Student: The target is a MarR-family DNA-binding transcriptional regulator from Actinomycetes.

Target sequence: MARWLTTEEQQAWRGLINLTAQLQSVLGRQLQDEHGISLADYEVLGRLHDAPGNRLRVRDLGASLAWEQSRLSHQLARMQRRGLVEREECETDRRGSTFRLTPAGRTAIVKAAPSHVEAVRRLVFDALSAEQVTQLAAVTDGLLTHLHDTFQAAEESVTAD

Starting minibinder: SEAEDEAEFRREYERRMAANPSHQEALRAYVENGSEEALRELRMIASNYAWEYQEWLRRKRRQ

Co-folded model of the target and the binder:
Amino acid sequence: MARWLTTEEQQAWRGLINLTAQLQSVLGRQLQDEHGISLADYEVLGRLHDAPGNRLRVRDLGASLAWEQSRLSHQLARMQRRGLVEREECETDRRGSTFRLTPAGRTAIVKAAPSHVEAVRRLVFDALSAEQVTQLAAVTDGLLTHLHDTFQAAEESVTAD
Amino acid sequence: SEAEDEAEFRREYERRMAANPSHQEALRAYVENGSEEALRELRMIASNYAWEYQEWLRRKRRQ
Repeated sequence: MARWLTTEEQQAWRGLINLTAQLQSVLGRQLQDEHGISLADYEVLGRLHDAPGNRLRVRDLGASLAWEQSRLSHQLARMQRRGLVEREECETDRRGSTFRLTPAGRTAIVKAAPSHVEAVRRLVFDALSAEQVTQLAAVTDGLLTHLHDTFQAAEESVTAD
Repeated sequence: SEAEDEAEFRREYERRMAANPSHQEALRAYVENGSEEALRELRMIASNYAWEYQEWLRRKRRQ
């Protein structure tokens, strides 16, 4: 028997969904207007910038972003045409390509990050008290841990079959 | 323990940074020239430490 969300759960759920959608829209415009890159560009560049070798396998990059591989492949192709990332050939890699950050890609992420962080501060954290920030971090960490535990349990069940 | 977990992660994190060309270039520029752009890049990289540690803990909990 399906159990519906309570009134408070519904409020929180709709708040979460609408907040993330609106933040993605506003922050994507900020990046486009100020730096000529999309939010998707920014997220890919950031992951590669942080990675050892400034490179990641497509599978690992997709897992980190929580993106489907077809979406990621299209994004990487667009970014490669713009010179921001480059596909590397690996003779022993049977799972597909590895992508690395180019010098232009490094320049793009390093240039964009300060103003992007300032936008995040203005849009979110300037509206919150220090206590609210602590509570938000705790709630999101707890939910991410729960999701991670749930996905791992489901993955083990599938592979065991 | 928590202290042992953080020590283990710190060693892995340091290995990752040592293998990261952007980090190594920024570190060299800061140490050799005092570059403020390099310091900003180093701070950008470092800002992810706490997040990466929590992600690492979540993956480790299942082992």

Every structure and outcome here is a computational prediction, judged at the binding interface rather than measured.

Should A19→S + M44→F + E52→N go into affinity maturation?

Tutor: Yes, predicted binding improves. On the binder's third helix, F44 keeps methionine's contacts with target H49 and A113 and also reaches I109. N52 gains a hydrogen bond to target D50, which glutamate may have repelled, although binder N48 now only rests against D50. S19 keeps the backbone bond to target G53. Credit can't be divided, and all three enter the baseline.

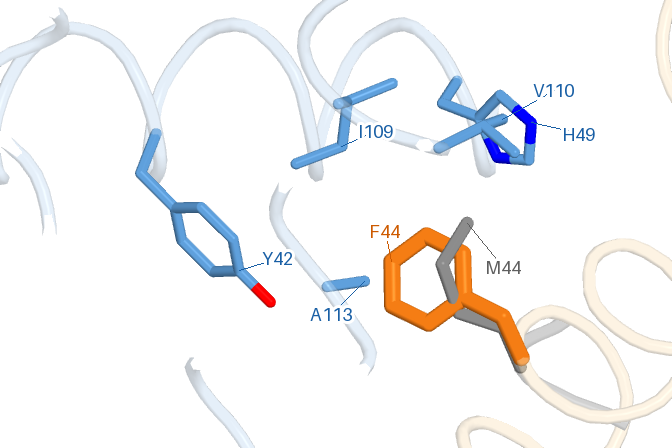
M44→F near target H49, I109 and A113, with the old side chain gray, the new one orange and the target blue. These views use one predicted model apiece and draw its polar contacts as dashes; some don't hold up in repeat predictions, and the text doesn't count them.

Student: With P21→S + Q54→K, would the binder hold on more firmly?

Tutor: No, far less firmly in the prediction, which finds no reliable pose. Binder P21 opens the second helix against target G53 and N54, while Q54 only grazes target D141. Losing proline's rigidity may matter, but either replacement could be responsible.

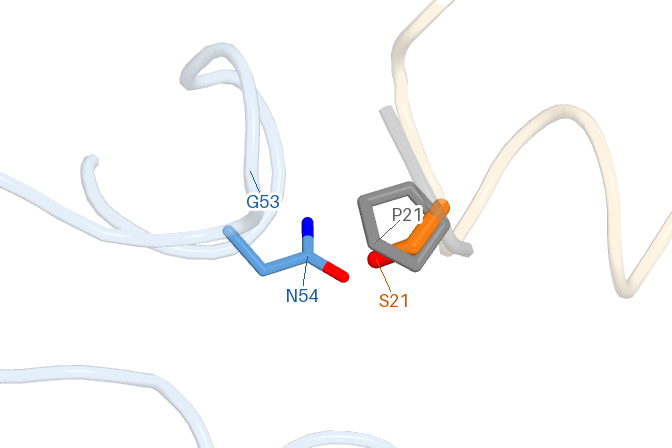
P21→S beside target G53 and N54.

Student: Suppose L27→R + N52→L + R62→S were present. Would this be a poorer binder?

Tutor: Yes, much poorer, with no convincing complex predicted. L27 has no stable target contact, but leucine at 52 can't hydrogen-bond to target D50, and serine is probably too short to replace R62's bond to target Q152.

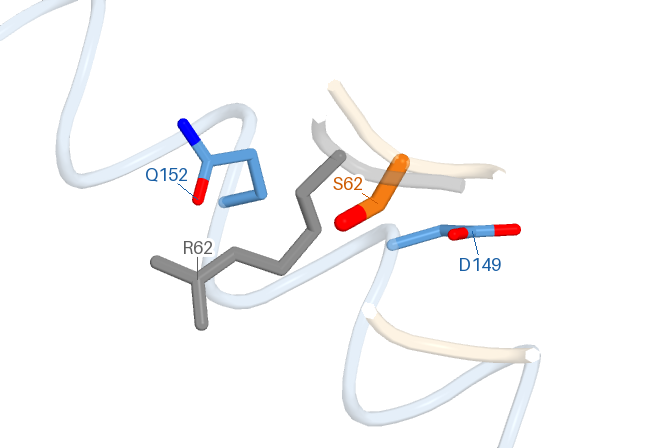
R62→S near target D149 and Q152.

Student: Is N20→D + E25→M + N52→V worth carrying forward?

Tutor: No, predicted binding collapses, leaving the pose uncertain. The binder's loop residue N20 bonds to target N54 and the backbone of H49 and A51, and aspartate lacks its hydrogen-bond donor. The other replacements remove E25's salt bridge with target R106 and N52's bond to target D50.

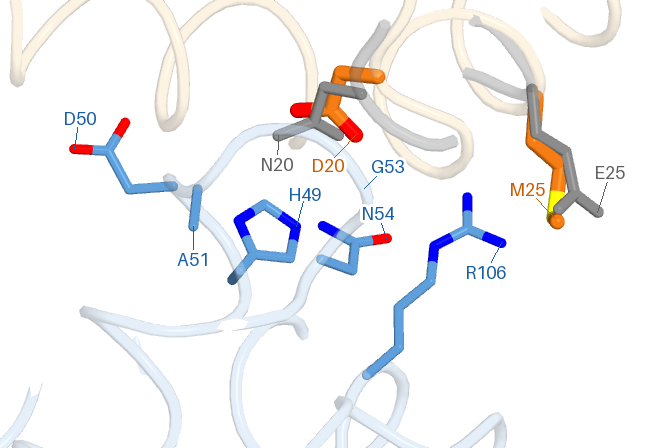
N20→D + E25→M near target H49, A51, N54 and R106.

Student: Would E41→Q + E55→R + R58→H give a firmer hold?

Tutor: No, a far weaker one is predicted, without a dependable pose. Binder E41 pairs with target R106 and bonds to H49, while R58 pairs with target D141. Glutamine and mostly neutral histidine would forfeit those salt bridges. E55 only brushes target H148.

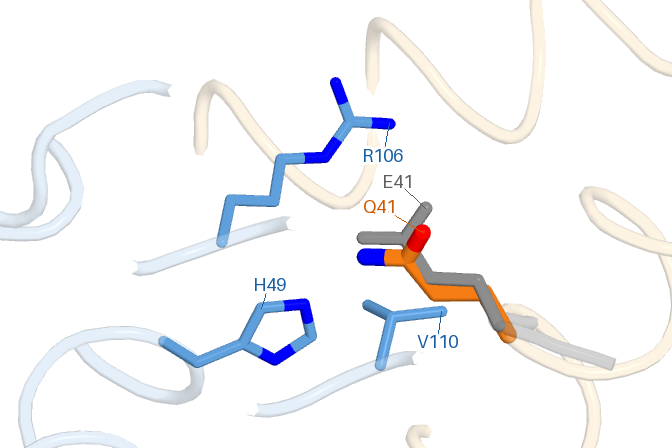
E41→Q among target H49, R106 and V110.

Student: Suppose R16→S + R58→K were present. Would binding suffer?

Tutor: No, it is predicted to be about as good. K58 keeps the salt bridge to target D141 but loses arginine's packing on L144, T145 and H148. S16 hardly reaches target P52, and binder W51 leaves target L144. Charge may matter more at 58 than packing. The baseline stays.

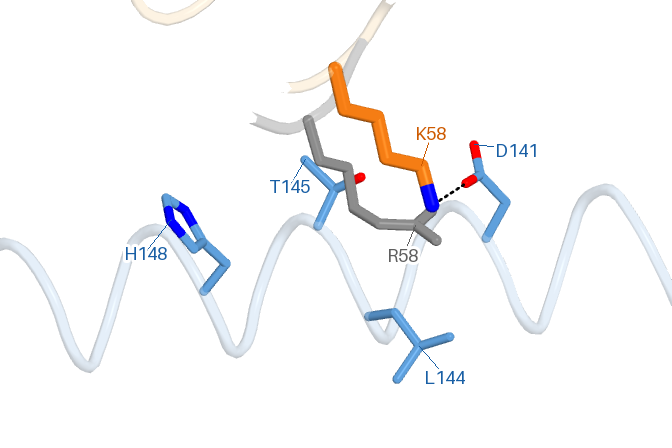
R58→K beside target D141, L144, T145 and H148.

Student: Should Q54→E + R58→D go into maturation?

Tutor: No, they seem to undermine binding severely, and no trustworthy pose is predicted. Both put negative charge near target D141, and the R58 salt bridge is removed, so repulsion is a plausible cause.

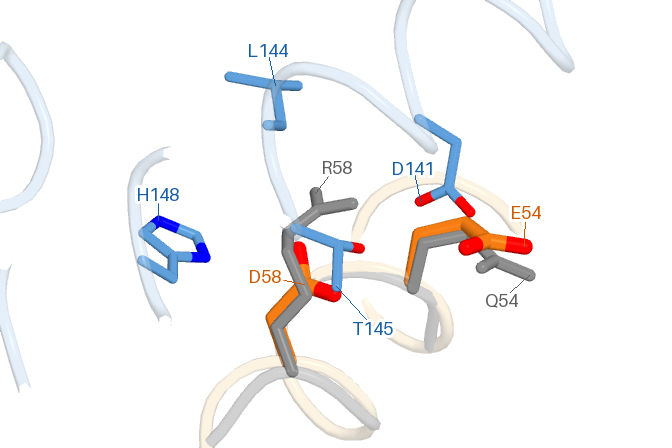
Q54→E + R58→D near target D141 and L144.

Student: Had the binder carried P21→V + N48→I, would it hold more firmly?

Tutor: No, far less firmly, with no settled pose in the model. Valine lacks proline's ring against target G53 and N54, and isoleucine puts a nonpolar group where N48 meets the charged target D50. Either could be costly.

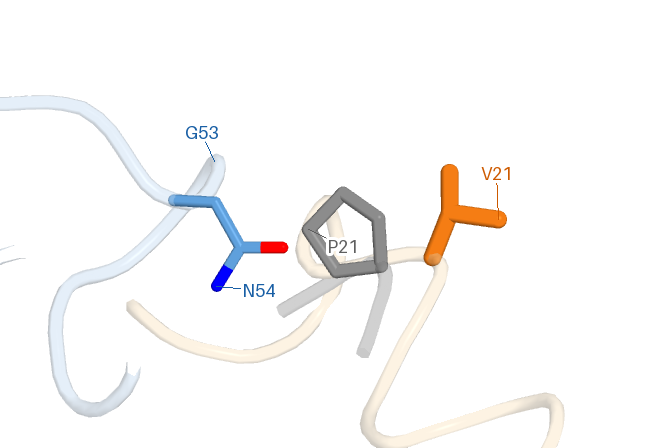
P21→V beside target G53 and N54.

Student: Would L27→K + Q54→R make a poorer binder?

Tutor: No, a better one, by prediction. R54 turns a glancing contact into a salt bridge with target D141, and binder N48 regains its hydrogen bond to target D50. K27, like leucine, makes no lasting contact, so R54 is the likelier contributor. This also casts suspicion on P21→S in the earlier pairing with Q54→K. Both replacements join the baseline.

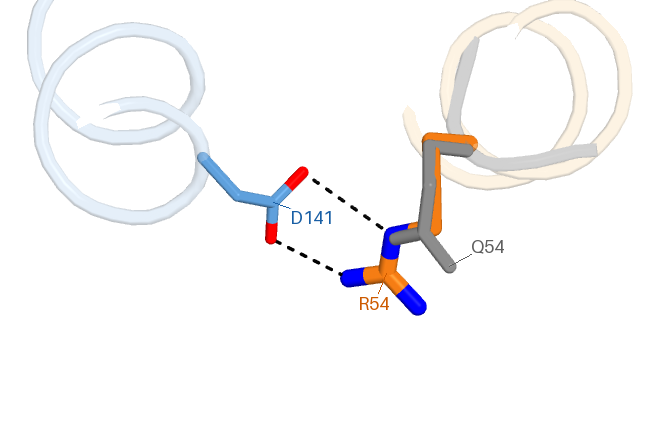
Q54→R beside target D141.

Student: Does S19→L + R58→H belong in the maturation round?

Tutor: No, predicted binding weakens. L19 preserves the backbone bond to target G53. H58 hydrogen-bonds to target D141 and T145 but gives up arginine's salt bridge and packing, and binder R61 loses its bridge to target D149. Since lysine was tolerated at 58, the lost charge is a reasonable suspect.

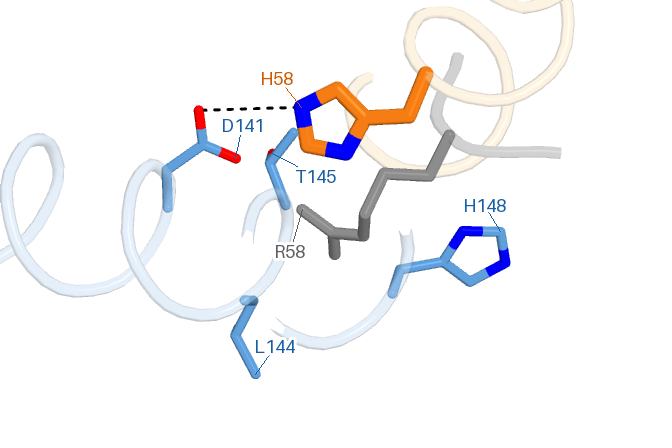
R58→H beside target D141, L144, T145 and H148.

Student: Would P21→L + N48→F tighten the hold?

Tutor: No, the model loosens it drastically and can't place the binder reliably. The proline against target G53 and N54 is gone again, and bulky phenylalanine can't reproduce N48's hydrogen bond to target D50.

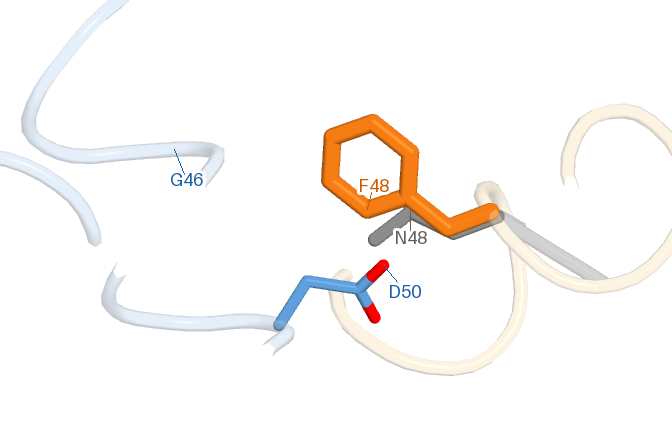
N48→F near target G46 and D50.

Student: Suppose the binder had E25→M + E41→Y + N48→D. Would it be poorer?

Tutor: Yes, far poorer, with no credible pose predicted. Both glutamates that pair with target R106 disappear, and D48 sets a negative charge beside target D50. Lost attraction and added repulsion may combine.

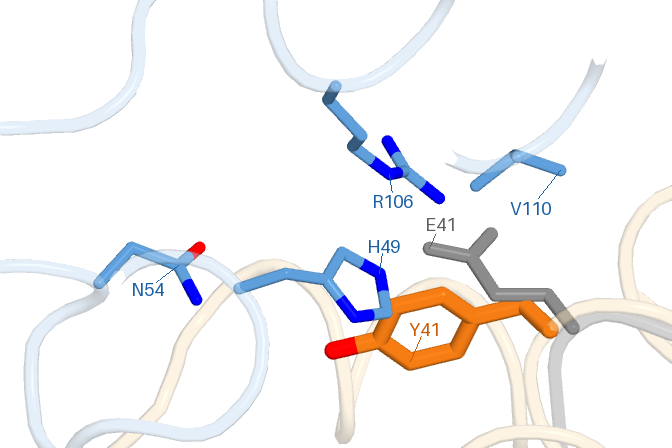
E41→Y among target H49, N54, R106 and V110.

Student: Should P21→L + E41→A + R61→H be taken into maturation?

Tutor: No, predicted binding drops steeply and no clear pose emerges. Besides the lost proline, alanine is too small for E41's contacts with target H49, R106 and V110, and histidine is unlikely to sustain R61's salt bridge with target D149.

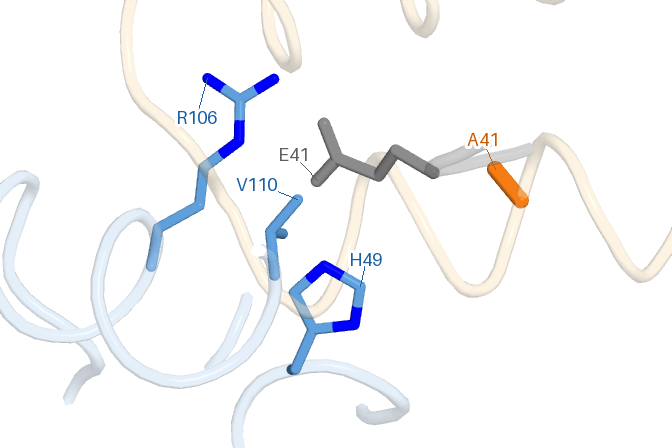
E41→A among target H49, R106 and V110.

Student: With E25→H + F44→Y + R62→H, would the grip be firmer?

Tutor: No, much weaker in the prediction, with the pose unresolved. Tyrosine adds a polar hydroxyl where F44 nestles against target H49, I109 and A113. The histidines replace E25, which pairs with target R106, and R62, which touches target H148. No single culprit can be named.

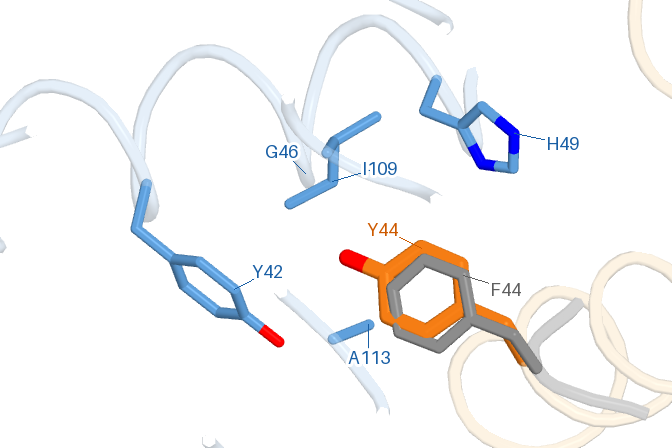
F44→Y near target Y42, H49, I109 and A113.

Student: Suppose E25→D + R54→M were present. Would binding be poorer?

Tutor: Yes, it is predicted to be. D25 still pairs with target R106, but M54 merely lies against target D141, suggesting that the missing charge matters. Binder N48 also loses its bond to target D50, and R58 its packing on target T145 and H148.

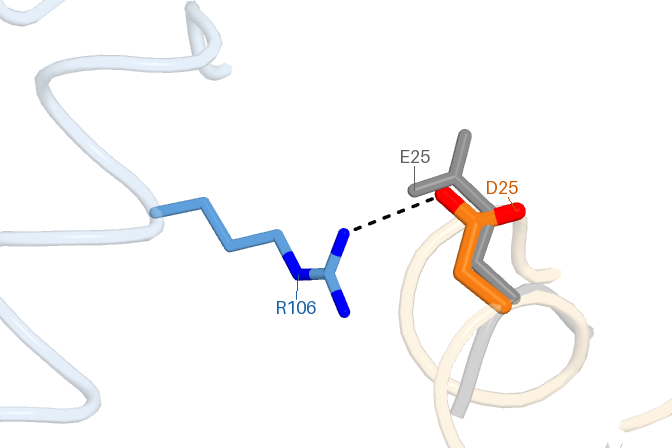
E25→D beside target R106.

Student: Should E37→D + I45→L go into maturation?

Tutor: Yes, they seem to boost predicted binding, and both enter the baseline. The contacts don't explain why: position 37 has no persistent target contact either way, L45 rests on target H49 as isoleucine did, and binder S22 stops touching H49.

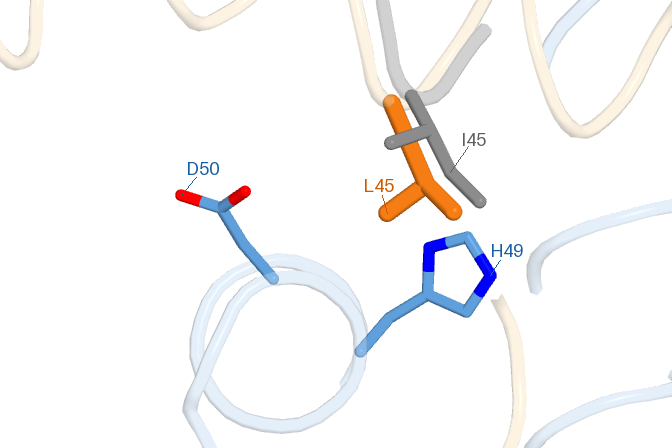
I45→L near target H49 and D50.

Student: Would N20→S + R58→H hold the target more firmly?

Tutor: No, far less firmly, with no believable pose predicted. Histidine again gives up R58's bridge to target D141. An earlier H58 variant kept its pose, so serine may add damage, being probably too short for N20's bonds to target H49, A51 and N54.

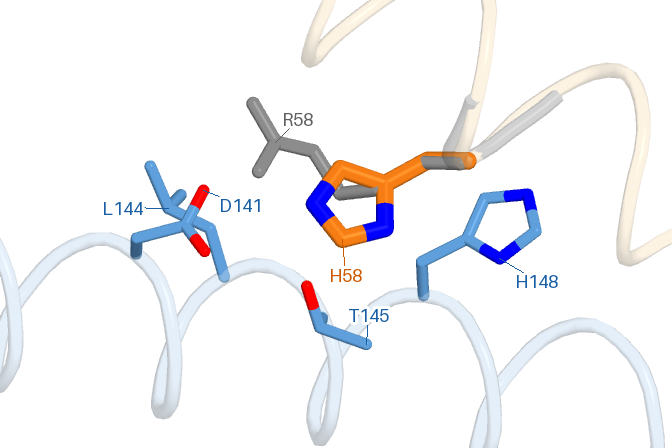
R58→H near target D141, L144, T145 and H148.

Student: Which design comes out best, and what does this target want?

Tutor: The baseline carrying A19→S + L27→K + E37→D + M44→F + I45→L + E52→N + Q54→R. It has a confidently modelled interface and is predicted to bind far better than the start.

Final sequence: SEAEDEAEFRREYERRMASNPSHQEAKRAYVENGSEDALRELRFLASNYAWNYREWLRRKRRQ

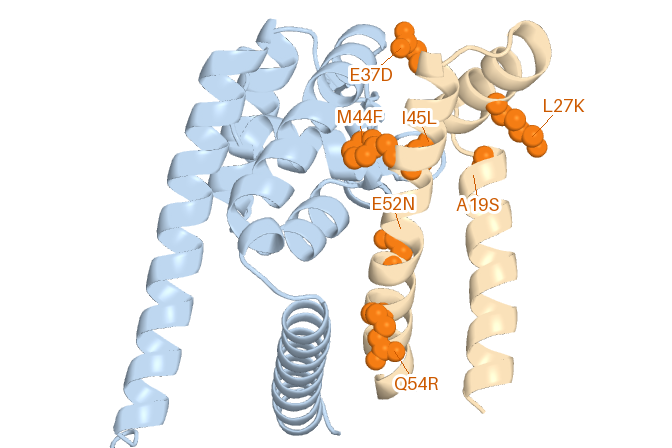
The final complex, with the target pale blue, the binder pale orange and side chains that differ from the start as orange spheres.

Tutor: The predictions favor binder N20 and P21 against the target's loop from A51 to N54, and acidic side chains at 25 and 41 facing target R106. Along the third helix, they favor nonpolar F44 and L45 on target H49, with F44 reaching I109 and A113, and neutral hydrogen-bonding asparagines at 48 and 52 for target D50. Farther along, they favor positive charge: R54 and arginine or lysine at 58 for target D141, and R61 for target D149.

They disfavor acids facing target D50 or D141, nonpolar groups at binder positions 48 and 52, histidine at 58, and replacing binder N20, P21 or E41. Because replacements always come in groups, each of these preferences remains an inference.